A surface that offers an exposed strand edge beside helices poses a mixed chemical problem. Backbone groups need hydrogen-bond partners, nonpolar patches need covering, and charged side chains need compensation for any water they lose. Here that surface belongs to an FMN-dependent NADH-azoreductase from Duganella, and its partner is a 65-residue minibinder. All structures and binding changes described are computational predictions, not observations.

Target sequence: MNILHIDSCALGDHSTSRQITAAAIAALTAENEQATVLYRDLAASPLSHASGPLLQVISQRWDADIPMNAELRAEALQSASLLQEFQDADVVVLGAPMHNFSVPSTLKAWMDRLLELQLAAGRRPADLHLVLVTAGCTVMGLQSEDELLDNHEIQLKAAFQFMGVSRLHLVRKLHDLAPALVAFQHAA

Starting binder: MRELRARAYGQSKNGLVTVYEIRDGEVTVRNLTILQLLEEALARADRAGTETPPLAFIRRILALQ

The predicted pose of the binder on its target:
Amino acid sequence: MNILHIDSCALGDHSTSRQITAAAIAALTAENEQATVLYRDLAASPLSHASGPLLQVISQRWDADIPMNAELRAEALQSASLLQEFQDADVVVLGAPMHNFSVPSTLKAWMDRLLELQLAAGRRPADLHLVLVTAGCTVMGLQSEDELLDNHEIQLKAAFQFMGVSRLHLVRKLHDLAPALVAFQHAA
Amino acid sequence: MRELRARAYGQSKNGLVTVYEIRDGEVTVRNLTILQLLEEALARADRAGTETPPLAFIRRILALQ
Repeated sequence: MNILHIDSCALGDHSTSRQITAAAIAALTAENEQATVLYRDLAASPLSHASGPLLQVISQRWDADIPMNAELRAEALQSASLLQEFQDADVVVLGAPMHNFSVPSTLKAWMDRLLELQLAAGRRPADLHLVLVTAGCTVMGLQSEDELLDNHEIQLKAAFQFMGVSRLHLVRKLHDLAPALVAFQHAA
Repeated sequence: MRELRARAYGQSKNGLVTVYEIRDGEVTVRNLTILQLLEEALARADRAGTETPPLAFIRRILALQ
């Protein structure tokens, strides 16, 4: 079983999303000792943002007037590597807290790299389970955090459903985790 | 033979990605180019007889140079 574990929260050890994603990984690996975990900390090791030239290469509308230098080639290959890691996973455990009304900027960079290549490469149905951890909010003083979190989750679901993910499990709080993992085990 | 249990990516620097690999509680550190990582993925796909759209795109980009 291949597990992709992604954290994006900037708060380090005090991050609620990191605590919940870690708990998910611990539970999954305790139930399957043959599991292999691939970990990406997008806050500690951020990806570059997509550029205009990169979008043209990824869309396969690259023309002769855009020179393929070593840096651009490496970025295109990195986007393909990221999408391959995602599509190879049996389970993706993703920390996606709401930072300032959206995903952390480092998570957006990762999502853009996947979505842009997915558009160009065509859609593939994903057999994976996505455990989407939206716990934690860094914008305080909101009149209705639940409504904002509902909108945040709708946008995330739309993006991953576009990528072909049909088995998505939302975890807003730690107590949501055990039911989400039970649903995964029964679906498997 | 020890099986890979976990892999983590460190900071990319000087065209290299630091890769931490965990087997039976032992951590090894590899410094790999993106190309080296992709060659490992392509070799796995070839042994499995599979090709995905990302792997097809990788092959196409590699063929440009």

Each variant makes one or more swaps in the parent sequence, meaning the best binder so far.

## Variant 1: Tyr9Glu/Pro53Val/Leu62Trp

Binder Tyr9 lies in helix 1, and Pro53 and Leu62 in helix 3. The starting binder cannot be placed reliably on the target, so their contacts are unknown. What do these swaps do together?

Prediction: Computed binding goes down. Placement remains uncertain, leaving no contacts to explain why.

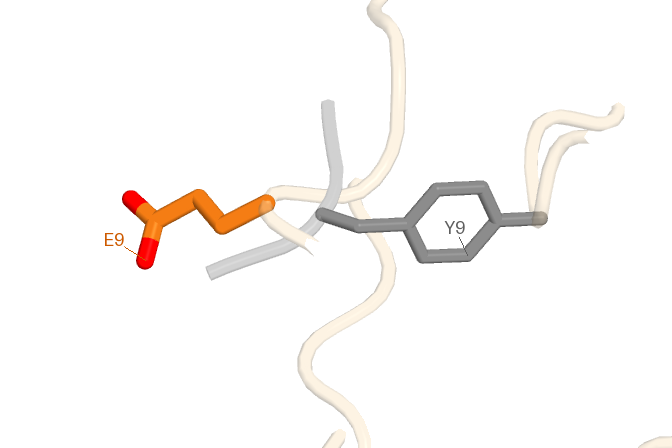
Tyr9Glu, with the old binder overlaid on the new pose: old side chain gray, new orange, and no target residue (blue in other close-ups) near enough to draw. Throughout, dashed lines are the polar contacts of just the one model drawn; the text follows the consensus of the predictions, so the two can differ.

## Variant 2: Ile61Pro

Binder Ile61, also without known contacts, sits in helix 3. How does proline fare here?

Prediction: The modelled interaction gets weaker, again without a dependable pose. Proline lacks a backbone NH and may disturb the helix.

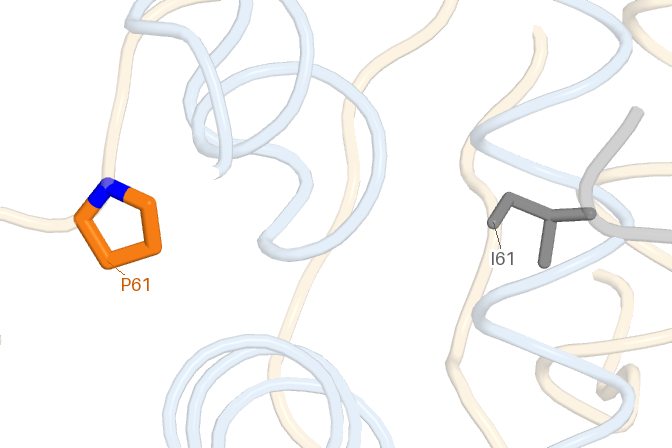
Ile61Pro, with the old binder overlaid on the new pose and no target residue near enough to draw.

## Variant 3: Ile34Asp

Binder Ile34, in helix 2, has no assignable partner either. What happens when this nonpolar side chain becomes an acid?

Prediction: Computed binding goes up sharply, and this becomes the parent sequence. A defined pose appears, with Asp34 forming a salt bridge to target Arg40 and hydrogen bonding and packing with Gln78. These pairings probably locate the binder, outweighing the like charge of nearby target Glu85.

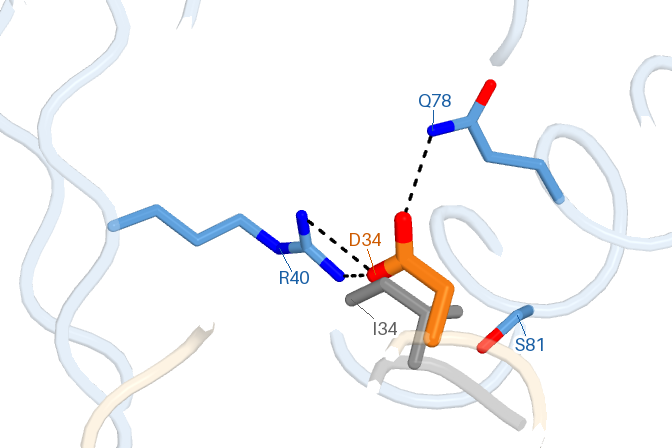
Ile34Asp with target Arg40, Gln78 and Ser81, the old binder overlaid on the new pose.

## Variant 4: Thr52Trp

Thr52, in a binder loop, hydrogen bonds to target Gln84 and rests against it. What does a large aromatic ring do here?

Prediction: The modelled interaction gets much weaker, and the pose becomes unreliable. Tryptophan may be too bulky to sit where the small polar residue makes its bond.

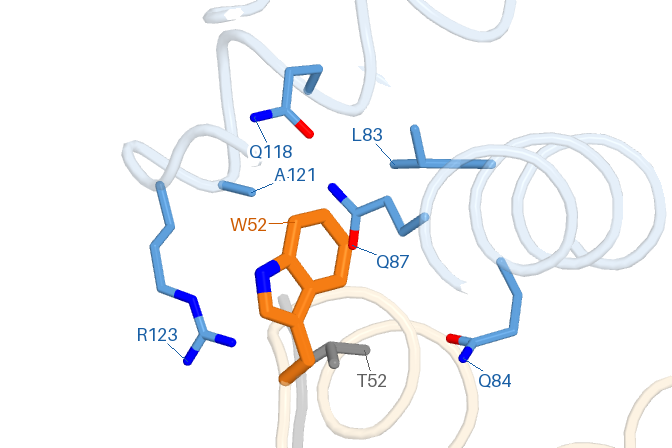
Thr52Trp with target Leu83, Gln84, Gln87, Gln118, Ala121 and Arg123.

## Variant 5: Arg23Leu

Arg23, on binder strand 1, only grazes the target from Glu33 to Thr36. How does leucine compare?

Prediction: Computed binding goes down steeply, and the binder loses its defined placement. Such light contacts do not explain this, though the positive charge may matter near target Glu33 or within the binder itself.

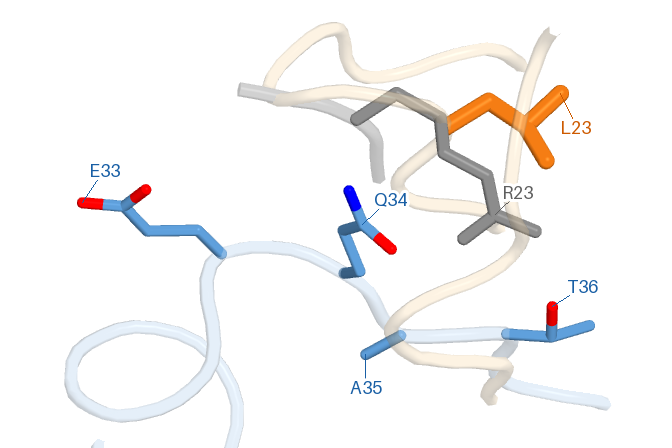
Arg23Leu overlaid on the parent's pose, with target Glu33, Gln34, Ala35 and Thr36.

## Variant 6: Gly10Ile

Binder Gly10, in helix 1, hydrogen bonds through its backbone to target Tyr39. What follows from adding a branched side chain?

Prediction: A far weaker modelled interaction results, with no trustworthy pose. Glycine probably permits a close approach that isoleucine obstructs.

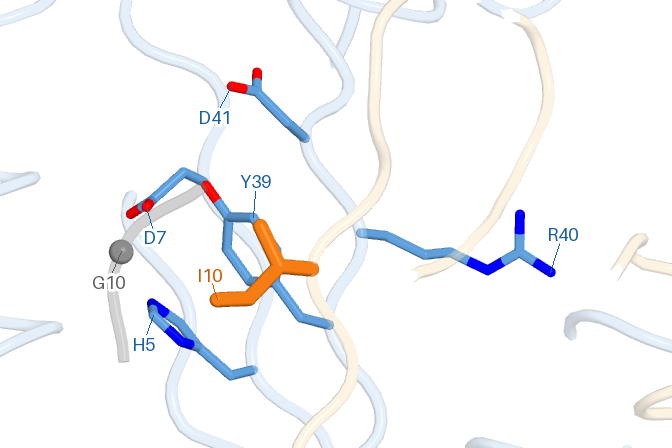
Gly10Ile overlaid on the parent's pose, with target His5, Asp7, Tyr39, Arg40 and Asp41.

## Variant 7: Glu21Thr

Binder Glu21, on strand 1, brushes target Ala35 and Thr36. What does a shorter, neutral residue change?

Prediction: The modelled interaction gets stronger, and the swap joins the parent sequence. Thr21 hydrogen bonds to target Thr36, while binder Arg5, Ala8 and Tyr9 gain contact with target Ala22, Tyr39 and Asp41, respectively. Both the new bond and threonine's preference for strands may help.

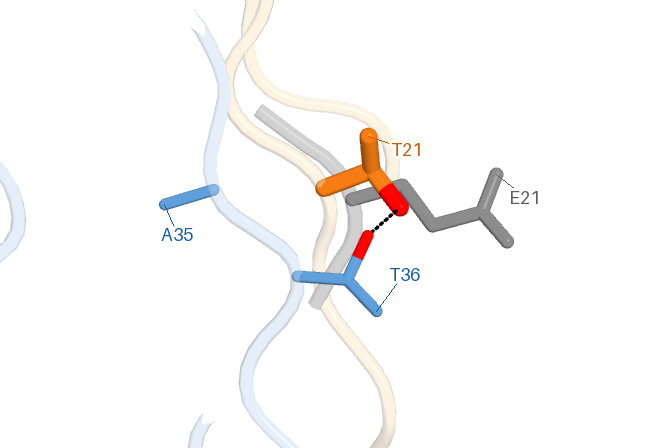
Glu21Thr with target Ala35 and Thr36.

## Variant 8: Phe57Tyr

Binder Phe57, in helix 3, nestles among target Val57, Ile58, Gln60, Ala76, Ala80 and Leu117. What is the effect of adding a hydroxyl?

Prediction: Computed binding goes down. Tyr57 hydrogen bonds to the backbone of target Val57 but loses Ile58 and Ala76, and binder Thr21 loses its bond. The hydroxyl seems to cost more in this mostly nonpolar pocket than its hydrogen bond repays.

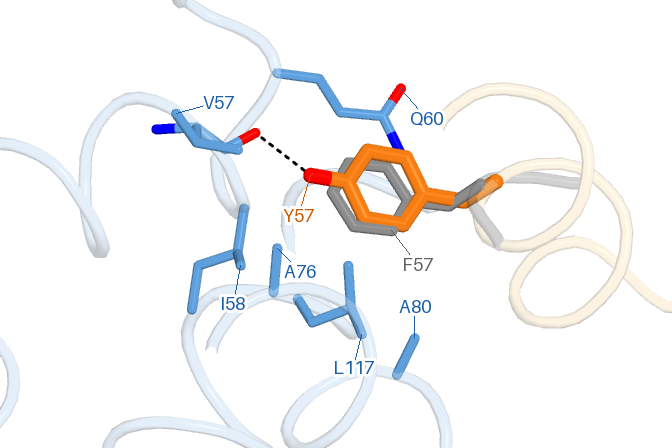
Phe57Tyr with target Val57, Ile58, Gln60, Ala76, Ala80 and Leu117.

## Variant 9: Ala41Leu

Binder Ala41, in helix 2, scarcely reaches target Gln84. How does a longer side chain fare?

Prediction: The modelled interaction weakens. Leu41 meets target Ser81 and Gln84, but binder Val19, Thr21 and Leu38 lose their respective interactions with target Leu38, Thr36 and Ser81. The extra bulk may nudge the binder out of position.

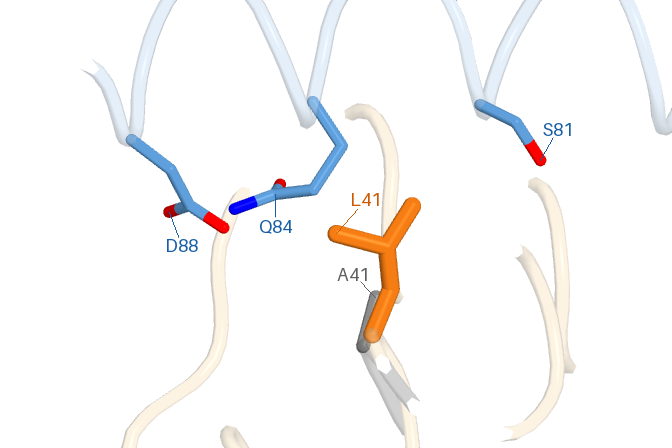
Ala41Leu with target Ser81, Gln84 and Asp88.

## Variant 10: Lys13Ala/Leu37Met/Leu55Val

In the binder, loop residue Lys13 skims target Ala44, Leu37 in helix 2 contacts target Leu38, and Leu55 in helix 3 leans on target Gln84. What if all three change?

Prediction: Computed binding drops. Ala13 touches target Ala74 and Met37 adds target Glu85, but Val55 nearly loses Gln84 and binder Thr21 loses its hydrogen bond. Losses may outweigh gains, though no single swap can be blamed.

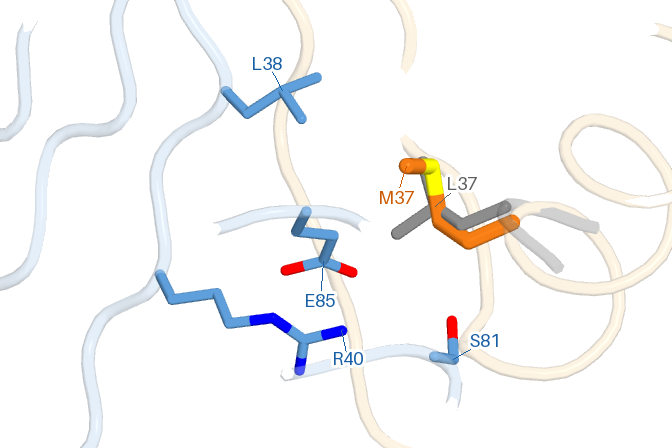
Leu37Met with target Leu38, Arg40, Ser81 and Glu85.

## Variant 11: Leu38Ile

Binder Leu38, in helix 2, lies against target Leu77 and Ser81. Does moving its branch point matter?

Prediction: Computed binding is about the same, and the parent sequence stays. Ile38 keeps both partners, suggesting that either shape supplies suitable nonpolar surface.

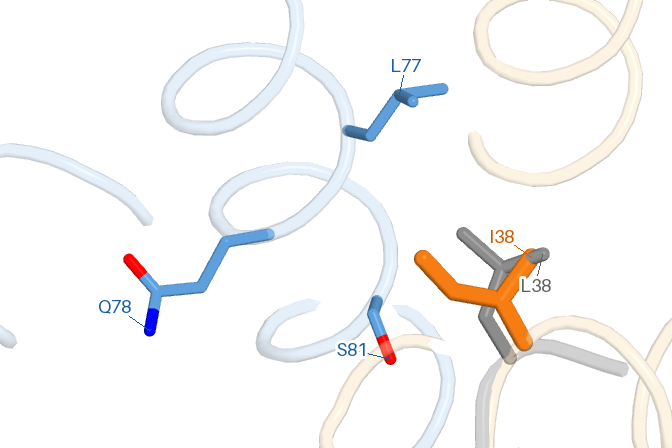
Leu38Ile with target Leu77, Gln78 and Ser81.

## Variant 12: Val17Trp

Val17, on binder strand 1, sits against target Leu38. What does tryptophan do in its place?

Prediction: The modelled interaction gets weaker. Trp17 contacts target Arg40 and Ser45 instead, apparently a poor trade of a compact hydrophobic pairing for more polar neighbors.

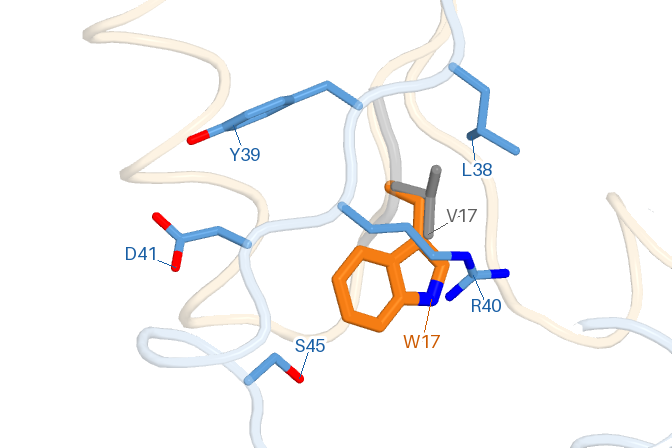
Val17Trp with target Leu38, Tyr39, Arg40, Asp41 and Ser45.

## Variant 13: Thr21Tyr

Binder Thr21 hydrogen bonds from strand 1 to target Thr36. Tyrosine also carries a hydroxyl, so how does it compare?

Prediction: Computed binding goes down. Tyr21 touches Thr36 without the hydrogen bond, while binder Arg23 gains bonds to target Ala35 and Thr36. Since glutamate also ranks below threonine, a hydroxyl held close to the backbone probably suits this spot.

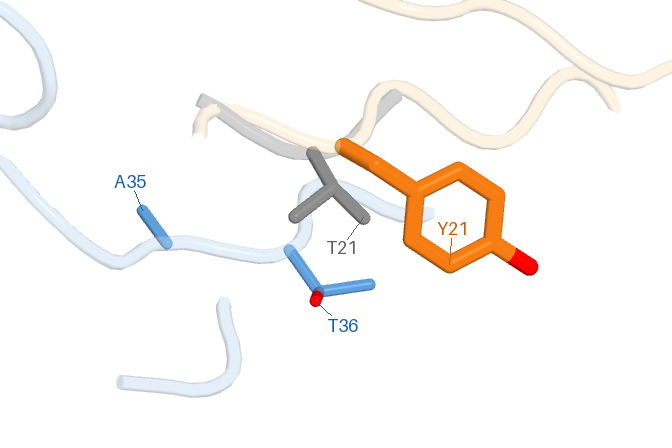
Thr21Tyr with target Ala35 and Thr36.

## Variant 14: Thr18Leu/Tyr20Ile/Ile58Ala

On binder strand 1, Thr18 and Tyr20 pair backbone to backbone with target Tyr39 and Val37, and Tyr20 also packs against Val37. Binder Ile58, in helix 3, contacts target Leu77 and Ala80. What is the net effect of replacing them?

Prediction: Computed binding goes up, and all three swaps enter the parent sequence. Both backbone bonds persist and Leu18 adds packing against target Tyr39, although Ile20 loses its packing and Ala58 only grazes its neighbors. Binder Tyr9 now hydrogen bonds to target His5. A better fit around the strand may be responsible, but no swap is tested alone.

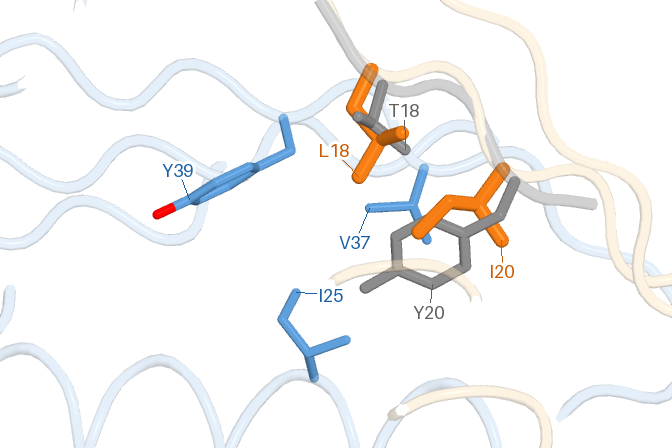
Tyr20Ile and Thr18Leu with target Ile25, Val37 and Tyr39.

## Variant 15: Thr52Asn

Binder loop residue Thr52 still hydrogen bonds and packs with target Gln84. What does asparagine change?

Prediction: The modelled interaction holds roughly steady, and threonine stays. Asn52 keeps the bond without the packing. Taken with the tryptophan result, this suggests that a small polar side chain suffices.

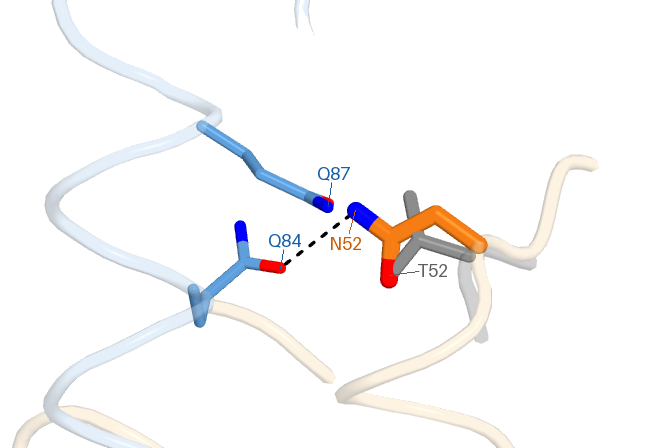
Thr52Asn with target Gln84 and Gln87.

## Variant 16: Pro54Val

Pro54, early in binder helix 3, touches target Ala80, Leu83, Gln84 and Gln87. How much does its ring matter?

Prediction: Computed binding hardly moves, so the parent sequence keeps proline. Val54 retains all these partners except Gln87, and probably fills much the same space.

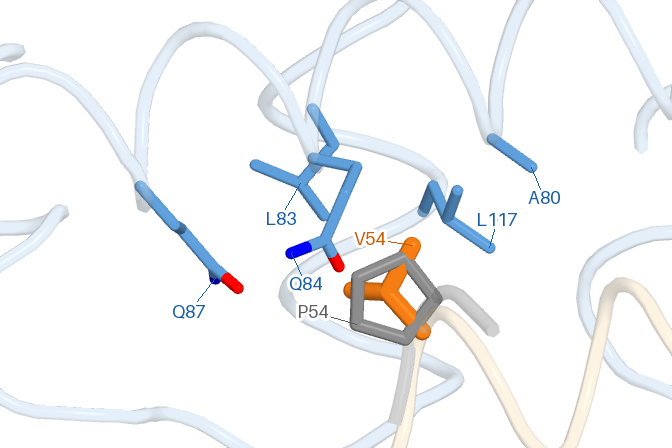
Pro54Val with target Ala80, Leu83, Gln84, Gln87 and Leu117.

## Variant 17: Ile22Val/Leu37Phe/Leu64Val

Binder Ile22, on strand 1, touches target Thr29 and pairs with the backbone of Ala35. Binder Leu37 meets target Leu38 from helix 2, while Leu64, in the binder's tail, brushes target Met68 and Arg73. What comes of resizing these hydrophobic residues?

Prediction: The modelled interaction gets much weaker. Val22 keeps its contacts, Phe37 adds target Ser81, Gln84 and Glu85, and Val64 engages both its neighbors more closely, but binder Ile61 loses target Trp62. The phenyl ring may crowd a polar patch, though the contacts neither explain so large a fall nor single out a swap.

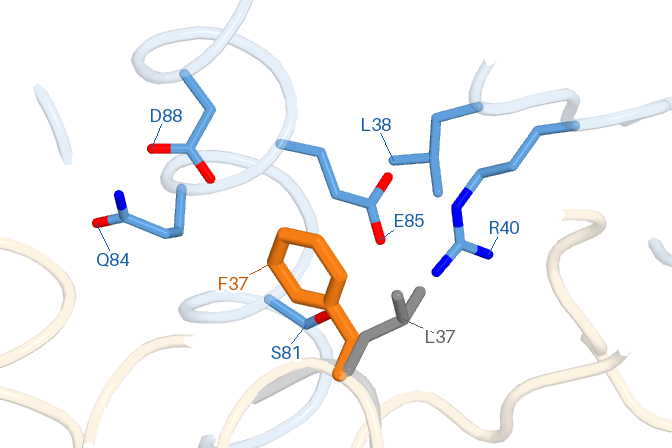
Leu37Phe with target Leu38, Arg40, Ser81, Gln84, Glu85 and Asp88.

## Variant 18: Ile20Ala/Asp34Gln/Leu62Gln

Binder Ile20 pairs with the backbone of target Val37, Asp34 in helix 2 engages target Arg40, Gln78 and Ser81, and Leu62 in helix 3 covers target Leu77. How do alanine and two glutamines compare?

Prediction: Computed binding goes down. Ala20 and Gln62 keep those contacts, while Gln34 trades the salt bridge for hydrogen bonds to target Arg40, Ser81 and Glu85. Binder Tyr9 also leaves target His5. Lost charge pairing and reduced nonpolar surface are both plausible causes, and they cannot be separated here.

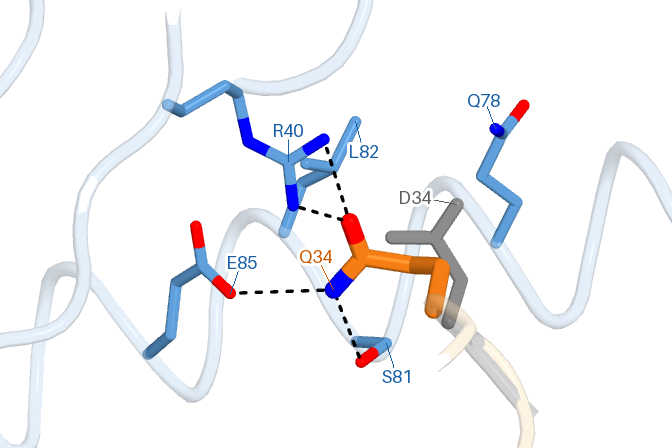
Asp34Gln with target Arg40, Gln78, Ser81, Leu82 and Glu85.

## What the predictions favor

The best design is variant 14, which carries Thr18Leu/Tyr20Ile/Glu21Thr/Ile34Asp/Ile58Ala and has far stronger computed binding than the start.

Final binder: MRELRARAYGQSKNGLVLVITIRDGEVTVRNLTDLQLLEEALARADRAGTETPPLAFARRILALQ

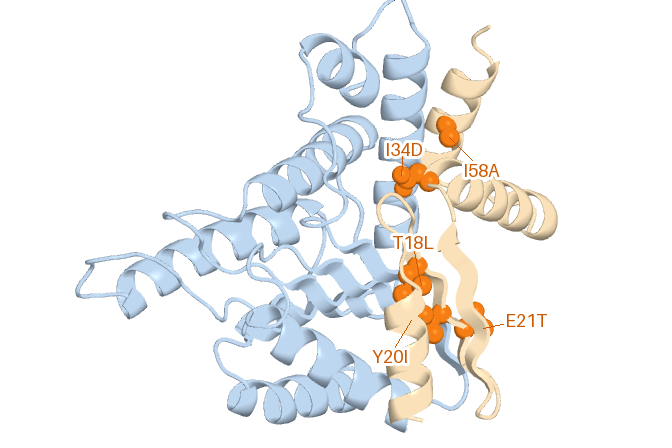
The final complex, with the target pale blue, the binder pale orange and side chains that differ from the start as orange spheres.

The predictions most clearly favor aspartate at binder position 34, facing target Arg40 and Gln78. They also favor a strand whose residues 18, 20 and 22 pair with the backbone of target Tyr39, Val37 and Ala35. Along it, valine is preferred at 17, arginine at 23 and threonine at 21, although the threonine's hydrogen bond is not evident in the final model. Nearby, binder Tyr9 meets target His5, and position 10 is best left as glycine.

Against the target's helices, the models favor phenylalanine at binder position 57 and aliphatic residues at 38, 61 and 62 around target Leu77. Beside target Gln84, they accept a small hydrogen-bonding residue at 52 and either proline or valine at 54.

The predictions discourage extra bulk at binder positions 10, 17, 21, 41 and 52, and possibly 37, as well as a hydroxyl on Phe57 or proline at 61. Several variants gain contacts yet lose computed binding, so each new contact has to be weighed against those it displaces.